Interviewer: At the heart of this site is a helical lysine, with heavy-chain side chains lying against it. It belongs to a glycoside hydrolase, or possibly one domain of it, from an unclassified Ishigurovirus. The binder is an antibody Fv.

The target sequence: MNPLDFMTNVKIDHHYRVGFSVILENDYECESWRDFLDTFRCEMGSLESSHKVRFNEHTETINDFEIVAPTTNVSNLYMVCSMVDNFLKNQGYMVDWGLDK

The starting Fv: VH: EVQLQESGPSLVKPSQTLSLTCSVTGDSVTSNLYSWIRKFPGNKLEYMGYITPKGYTEYHPSLKSRISITRDTSKNQYYLQLNSVTTEDTATYYCASGQPEVWGAGTTVTVSS VL: DIVLTQSPATLSVTPGDSVSLSCRASQSIYGVVHWYQQKSHESPRLLIKYNSMLESGIPSRFSGSGSGTDFTLSINSVETEDFGMYFCQQDLKWPPTFGGGTKLEIK

Backbone model:
């Protein structure tokens, strides 16, 4: 890492990141979520296009992801996060989400 | 087309339990988020809580100790139970689905001795 | 809880007038605000979600705008079927909360 990158890395990140964790309490819920993933990814792709946010899946888990937007677009970011929360609730999934989670 | 209809008593005595039924047609009670919302005299609305397709519930913090939302999938109905009512629970009670974008007609419940 | 304050409490107008109904939040709600209409003896009806997204079947004379803590429902050229109660709702933080309503009535 370039020393300048390290010294300014936190301040160079001009994006807000909102982390999501889908609450899965047993093997049945995990299996249900795995079966739903393709549908979920399609919905997230639609939101990326229509609201100019970025959807990033966690590399080591299937139930963690983040939604990212530039700091100049924080209202749009929180609006999209509320849409995702509502979408998942209507499908029967509860999520825990927050800034830099 | 989703339709929701509330039913239950119009008069309940203080300290008793208020029990309401929402009958759902045009959708399965397990295919969407379903909620209870009430409107007090003076037009104040309160979101009481909801039940999800998988049966998870979340309740308004002020009601948490005395509210229960349940369902019966075989009857395609969901229910509100509100324990230990007072005159302050007098309101029009609505069942609703989604955002909510679909509301029932509402049922007025008076709590008085 | 996030408090929503609607003003005015009552707005008297003649059909054809254009009006604005105010909803002010006690903290920023980032455009996560919904608007409902309730006519006399009817169920509430969702008009607008997420500040500016008009629901299917709602006339284009309705629009929503605002940011931060200040939000507005606008009705361009009020029609006789528009009279009734209007409520805003925040849906950002649990529990969702509603404003006290604005009654739109004929002058």
């Amino acid at each position: 890492m370039n020393p300048l990158d390290f010294m300014t890395n936190v301040k160079i990140d001009h994006h807000y990141r909102v982390g999501f964790s889908v609450i899965l309490e047993n093997d049945y819920e995990c299996e249900s979520w795995r079966d739903f993933l393709d549908t979920f990814r399609c919905e997230m792709g639609s939101l990326e296009s229509s609201h100019k946010v970025r959807f990033n899946e966690h590399t080591e888990t299937i139930n963690d992801f983040e939604i990212v937007a530039p700091t100049t677009n924080v209202s749009n970011l929180y609006m999209v996060c509320s849409m995702v929360d509502n979408f998942l609730k209507n499908q029967g999934y509860m999520v825990d989400w927050g800034l830099d989670k | 087309e989703v339709q929701l209809q509330e039913s239950g008593p119009s008069l309940v005595k203080p300290s008793q339990t208020l029990s309401l039924t929402c009958s759902v047609t045009g959708d399965s009670v397990t295919s969407n988020l379903y909620s209870w919302i009430r409107k007090f005299p003076g037009n104040k609305l309160e979101y009481m809580g909801y039940i999800t397709p998988k049966g998870y519930t979340e309740y308004h913090p002020s009601l948490k100790s005395r509210i229960s939302i349940t369902r019966d999938t075989s009857k395609n109905q969901y229910y509100l139970q509100l324990n230990s009512v007072t005159t302050e629970d007098t309101a029009t009670y609505y069942c609703a689905s989604g955002q909510p974008e679909v509301w029932g007609a509402g049922t007025t419940v008076t709590v008085s001795s | 809880d996030i408090v929503l304050t609607q003003s005015p409490a009552t707005l008297s107008v003649t059909p054809g007038d254009s009006v604005s109904l105010s909803c002010r939040a006690s903290q920023s709600i980032y455009g996560v605000v919904h608007w409902y209409q309730q006519k006399s003896h009817e169920s509430p009806r969702l008009l607008i979600k997420y500040n500016s997204m008009l629901e299917s079947g709602i006339p284009s004379r309705f629009s929503g705008s605002g940011s931060g803590t200040d939000f507005t429902l606008s009705i361009n050229s009020v029609e006789t079927e528009d009279f009734g109660m209007y409520f805003c709702q925040q849906d950002l933080k649990w529990p969702p909360t509603f404003g006290g309503g604005t009654k739109l009535e004929i002058k």

How should I read your answers?

Designer: Every structure and binding change here comes from a computational prediction, not a measurement. HC and LC mark the antibody's heavy and light chains, each numbered sequentially. Residues without a chain label are the target's, and that lysine is K89.

Interviewer: The first round is HC Y50D + HC K54N, both in CDR-H2. The tyrosine rests on K89, while the lysine hydrogen-bonds to S32 and lies against G92 and Y93. Does this damage the interface?

Designer: Yes, predicted binding suffers badly, and no reliable pose emerges. Aspartate might seem a natural partner for K89, but it probably cannot replace a ring lying along the lysine's hydrocarbon stem. Asparagine also lacks the old lysine's reach.

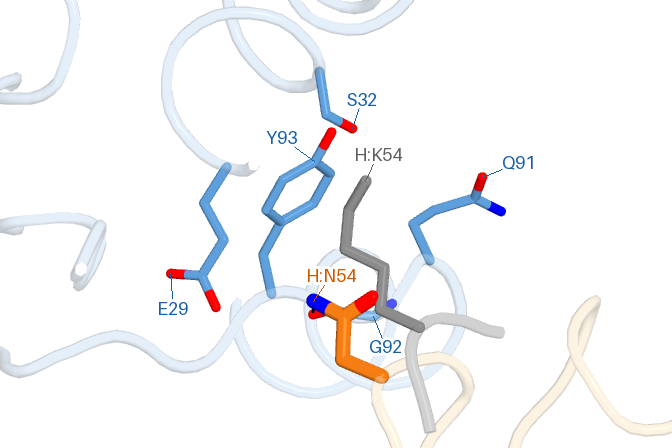
HC K54N near E29, S32 and Q91 to Y93, with the old side chain gray, the new one orange and the target blue. Dashes in these pictures mark polar contacts in a single prediction; the text goes by what most predictions agree on, which may be fewer bonds.

Interviewer: Back on the starting design, take HC Y50W + HC P53Q + LC M53Y. The proline nestles against N90, Q91 and G92, the methionine grazes M83, and the tyrosine is on K89. Do they strengthen the hold?

Designer: No, modelled binding is far weaker, with no trustworthy placement. Larger side chains may crowd the interface, and losing proline may loosen CDR-H2, but I cannot separate those effects.

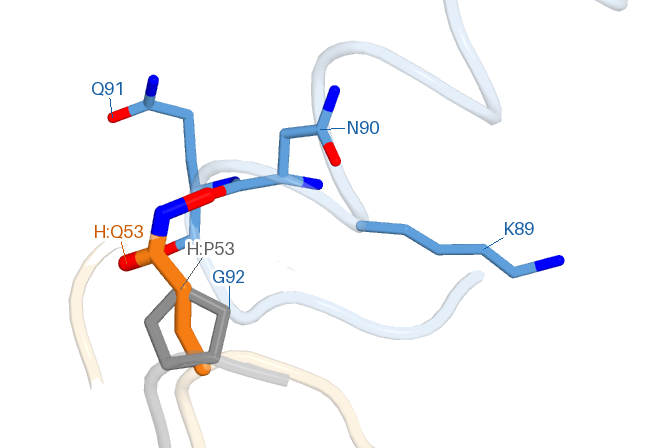
HC P53Q beside the target stretch from K89 to G92.

Interviewer: Next is HC S31N + HC Y56K + HC P100L. The serine brushes N90, the tyrosine hydrogen-bonds to E29 and leans on M94, and the proline in CDR-H3 has no lasting contact. Keep, cut or indifferent?

Designer: Keep. Predicted binding improves greatly, making this the current lead. HC K56 forms salt bridges with E25 and E29 while still lying on M94, so a positive charge plausibly suits this acidic patch. HC N31 only brushes N90 and HC L100 makes no stable contact, though either could act indirectly. Elsewhere, HC Q99 meets N86, LC V32 reaches M79 and LC Y50 hydrogen-bonds to S82.

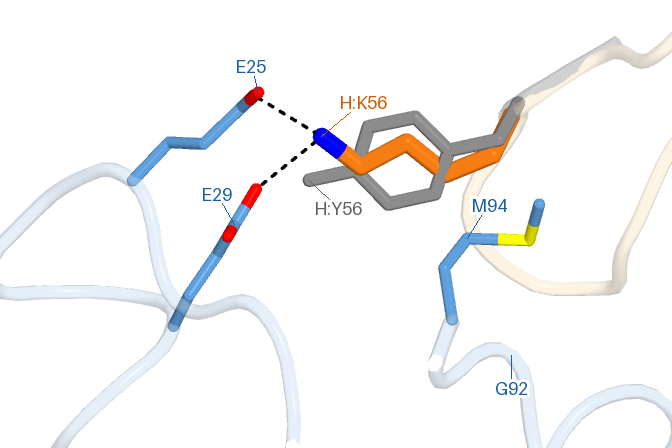
HC Y56K with E25, E29, G92 and M94.

Interviewer: In CDR-L1, LC Y30 sits on Y78, and LC V32 on Y78, M79 and S82. Does LC Y30F + LC V32W make the binder stick better?

Designer: No, it is predicted to bind far worse than the current lead, and its position becomes uncertain. The valine already lies close against the helix, so tryptophan probably has no room. The missing hydroxyl could matter too.

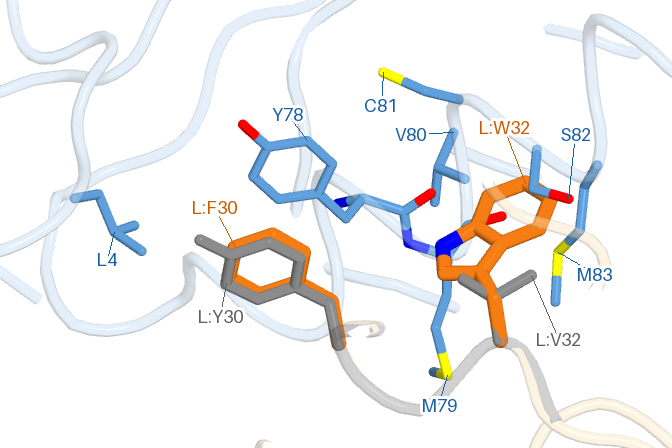
LC V32W + LC Y30F, overlaid on the earlier pose, near L4 and Y78 to M83.

Interviewer: Would HC K56R + HC E58L + LC V33I harm the interface? The lysine pairs with E25 and E29, the glutamate forms a salt bridge with K89, and the valine has no regular target contact.

Designer: Yes, binding likely suffers. Arginine preserves the acidic pairings and the isoleucine stays uninvolved, but HC L58 merely grazes M94. The salt bridge to K89 goes, as does the hydrogen bond from HC Y50. Leaving that charge without its partners may be the cost.

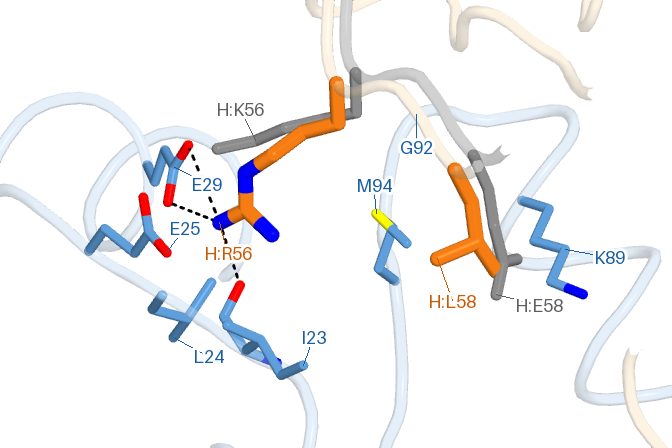
HC K56R + HC E58L, with target residues including E25, E29, K89 and M94.

Interviewer: Consider HC L33S + HC P53D + LC Y50L. The leucine in CDR-H1 covers K89 and N90, and the proline meets N90 to G92. The tyrosine in CDR-L2 spans M79, S82 and M83, hydrogen-bonding to S82 and N86. Is the grip stronger?

Designer: No, the predicted grip is much weaker, without a dependable pose. The heavy chain trades nonpolar surface for small polar groups, and leucine cannot make the tyrosine's hydrogen bonds. Both chains probably lose support.

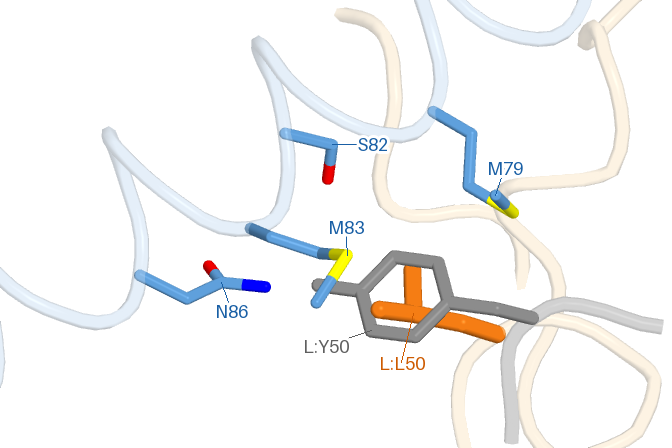
LC Y50L facing M79, S82, M83 and N86.

Interviewer: What is your call on HC N31H + HC G98R + LC D91S? The first two positions just skim N90. The aspartate in CDR-L3 hydrogen-bonds to N86 and makes a backbone hydrogen bond with S82.

Designer: Cut, as computed binding worsens. Histidine still skims N90 and arginine settles against it, but LC S91 only grazes S82. LC Y50 also loses its hydrogen bonds to S82 and N86. That polar network seems to be worth more than the added contact.

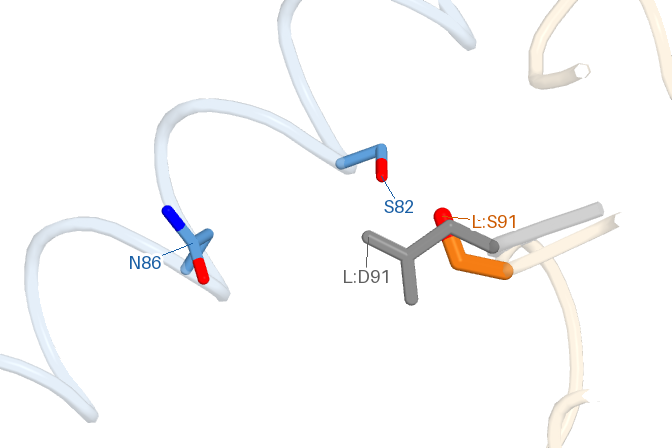
LC D91S next to S82 and N86.

Interviewer: Does HC N32S + HC Y50G + LC Y30V help it stick? The asparagine is at the fringe of N90, HC Y50 hydrogen-bonds to K89 and covers K89 and M94, and LC Y30 rests on Y78.

Designer: No, predicted binding falls sharply. Serine stays at the fringe and valine still reaches Y78, but glycine offers no stable contact. HC K56 leaves M94, and light-chain contacts with M79 and S82 slip. I suspect that removing the heavy-chain ring leaves a gap beside K89.

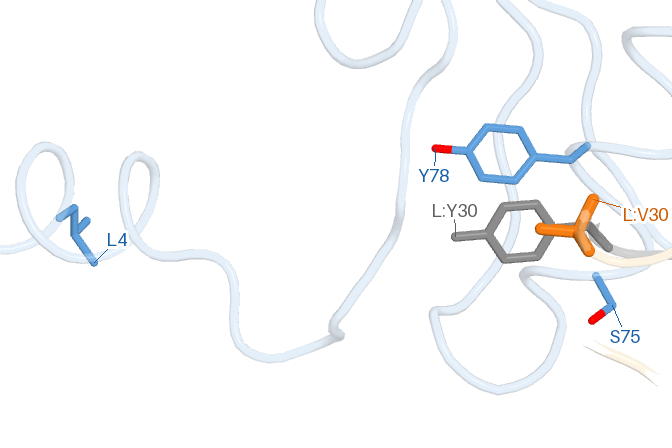
LC Y30V with L4, S75 and Y78.

Interviewer: Now HC Y50W + LC Y30H + LC G31S. The same tyrosines are on K89 and M94, and on Y78, while the glycine is just within reach of M79. Is the interface damaged?

Designer: Yes, severely, by the prediction. Yet tryptophan still covers K89 and M94, histidine keeps Y78 and adds a hydrogen bond to S75, and serine brushes S75. The HC Y50 hydrogen bond is gone, HC E58 loses K89 and LC V32 loses M79. Tryptophan may be too bulky, but the contacts do not fully explain the drop.

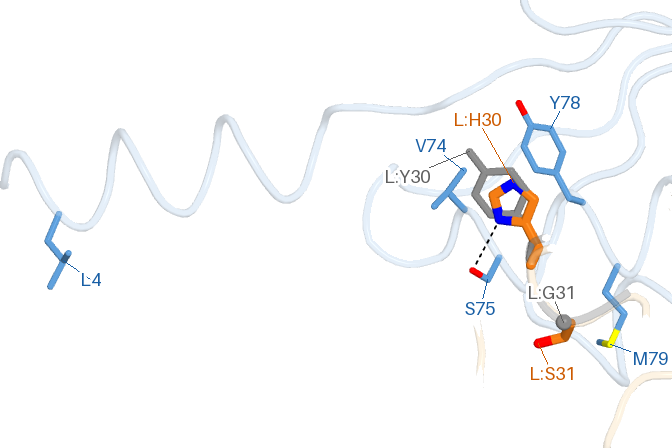
LC Y30H + LC G31S near L4, V74, S75, Y78 and M79.

Interviewer: Does HC P53I + LC Y30I + LC D91S tighten the hold? They replace the proline against N90 to G92, the ring on Y78, and the aspartate bonded to S82 and N86.

Designer: No, expected binding is far weaker, and no convincing pose remains. Branched isoleucine probably mimics neither a compact proline nor a flat ring, and serine again removes the carboxylate facing N86.

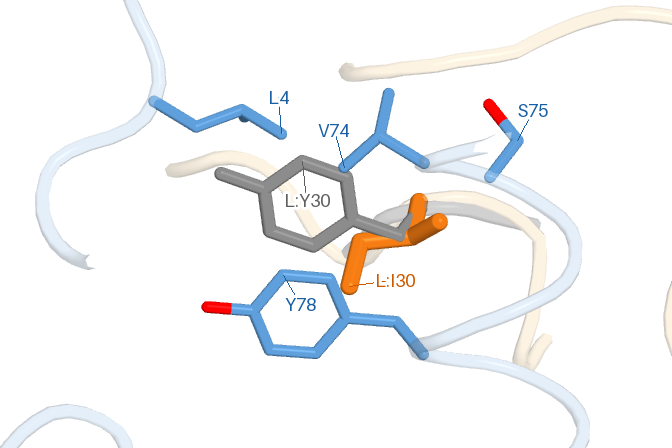
LC Y30I, placed on the earlier pose, near L4, V74, S75 and Y78.

Interviewer: Give me a call on HC Y50I + HC K56E + LC Y50L. That changes the ring on K89 and M94, the lysine at E25 and E29, and the ring across M79, S82 and M83.

Designer: Cut. The modelled interface is much worse and the pose unreliable. Glutamate would face like charges at E25 and E29, which should repel it, although losing either ring could also contribute.

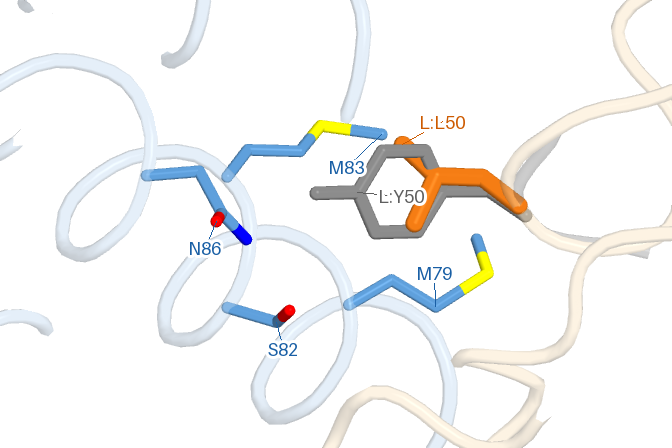
LC Y50L, superimposed on the earlier pose, with M79, S82, M83 and N86.

Interviewer: LC G31 hardly reaches M79, and LC P96 in CDR-L3 has no persistent contact. Does LC G31L + LC P96K give better binding?

Designer: Yes, predicted binding improves, and this becomes the current lead. Leucine lies against S75 and M79, LC M53 also meets M79, and the new lysine brushes D85. Filling space along the helix is a plausible reason. The gain comes despite LC V32 leaving M79, and K89 losing its hydrogen bond to HC Y50 and salt bridge to HC E58, so those bonds look dispensable here.

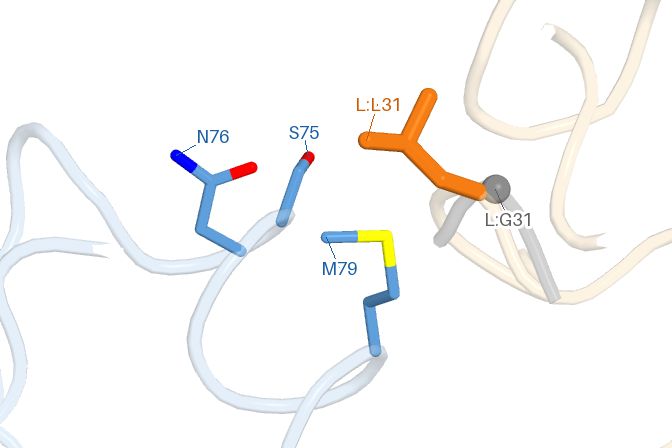
LC G31L alongside S75, N76 and M79.

Interviewer: On that lead, does HC L33F + HC G98D + LC L92T hurt? HC L33 covers K89 and N90, the glycine skims N90, and LC L92 rests on Y78.

Designer: Yes, predicted binding drops steeply and the antibody shifts. Phenylalanine touches N86, K89 and N90, aspartate grazes N86, and threonine meets W97 instead of Y78. LC Y30 also reaches W97, while CDR-H2 rearranges, with HC Y50 leaving M94. Losing the leucine on Y78 or adding a charge near N86 may unsettle the fit.

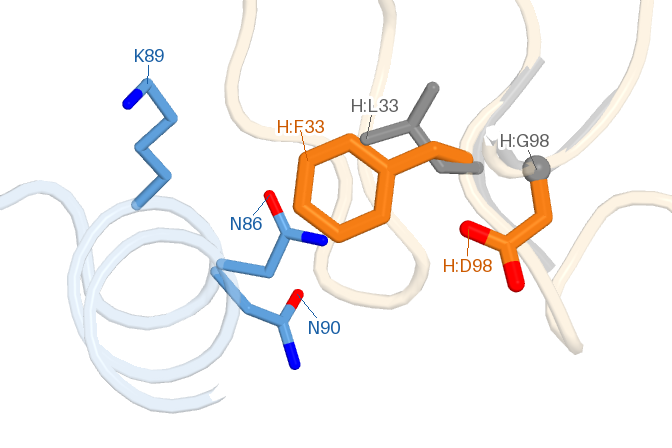
HC L33F + HC G98D near N86, K89 and N90, with the old binder overlaid on the new pose.

Interviewer: What about HC L33F + HC Y50F + HC T52N? The leucine is on K89 and N90, the tyrosine on K89 and M94, and the threonine on G92. Is the hold strengthened?

Designer: Yes, the prediction is stronger binding, so this is now the current lead. HC F33 extends the contact to N86, HC F50 keeps K89 and M94, and HC N52 hydrogen-bonds to the backbone of G92 and Y93. An amide suits exposed loop backbone, and the tyrosine's hydroxyl was already unpaired with K89, though the credit belongs to the set. HC L33F alone evidently does not doom a design. Meanwhile, HC K54 loses its bond to S32, LC L31 leaves M79, and LC K96 sits near the like charge of K89.

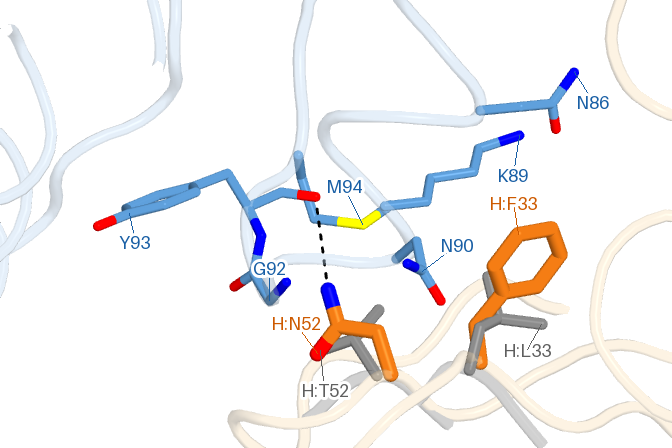
HC T52N + HC L33F with N86, K89, N90 and G92 to M94.

Interviewer: Keep or cut HC F33Y + LC Y30N + LC L31I? The phenylalanine covers N86, K89 and N90, the tyrosine spans V74, S75 and Y78, and the leucine touches S75.

Designer: Cut, because predicted binding declines. HC Y33 adds a hydrogen bond to N86, LC N30 adds one to S75 but loses V74, and LC I31 reaches M79 as well as S75. However, LC D91 loses its bonds to S82 and N86, and LC M53 leaves M79. The new hydroxyl may compete for N86, and asparagine covers less of the helix than a ring.

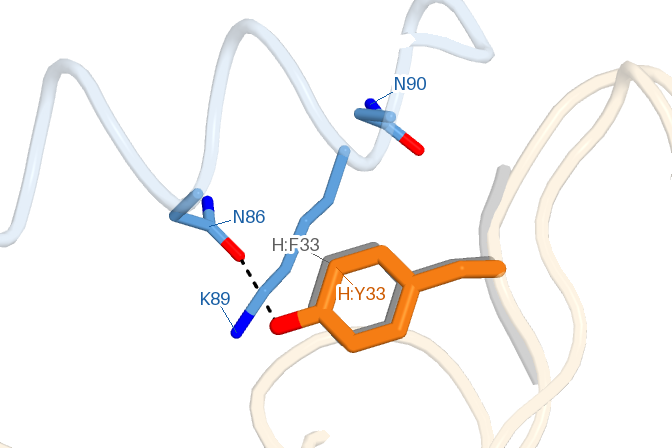
HC F33Y against N86, K89 and N90.

Interviewer: Which design comes out best overall?

Designer: The one carrying HC S31N + HC L33F + HC Y50F + HC T52N + HC Y56K + HC P100L + LC G31L + LC P96K. It has a confidently modelled interface and is predicted to bind far better than the start.

Its sequence: VH: EVQLQESGPSLVKPSQTLSLTCSVTGDSVTNNFYSWIRKFPGNKLEYMGFINPKGKTEYHPSLKSRISITRDTSKNQYYLQLNSVTTEDTATYYCASGQLEVWGAGTTVTVSS VL: DIVLTQSPATLSVTPGDSVSLSCRASQSIYLVVHWYQQKSHESPRLLIKYNSMLESGIPSRFSGSGSGTDFTLSINSVETEDFGMYFCQQDLKWPKTFGGGTKLEIK

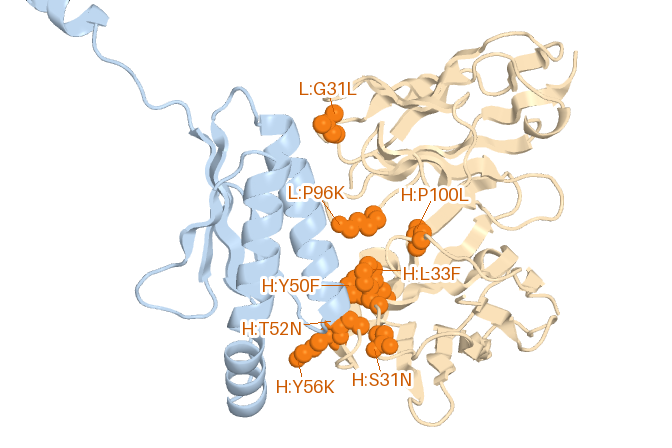
The whole final complex, target pale blue and binder pale orange, with side chains that differ from the start as orange spheres.

Interviewer: So what does this target want from a binder?

Designer: The predictions favor aromatic rings around K89, with phenylalanine at HC positions 33 and 50. Along N90 to Y93, they favor HC N52 bonding to the backbone, compact HC P53 and long HC K54. The acidic patch of E25 and E29 suits a positive charge, as in HC K56.

Along V74 to N86, they favor LC Y30, LC L31, small LC V32 and LC L92 for packing, with LC Y50 and LC D91 supplying hydrogen bonds.

They disfavor an acid at HC position 56, tryptophan at HC 50 or LC 32, nonaromatic residues at either chain's position 50, and replacing HC P53, LC Y30 or LC D91. Since mutations always come in groups, each preference is an inference. Across them, the predictions favor new contacts that leave the existing fit largely intact.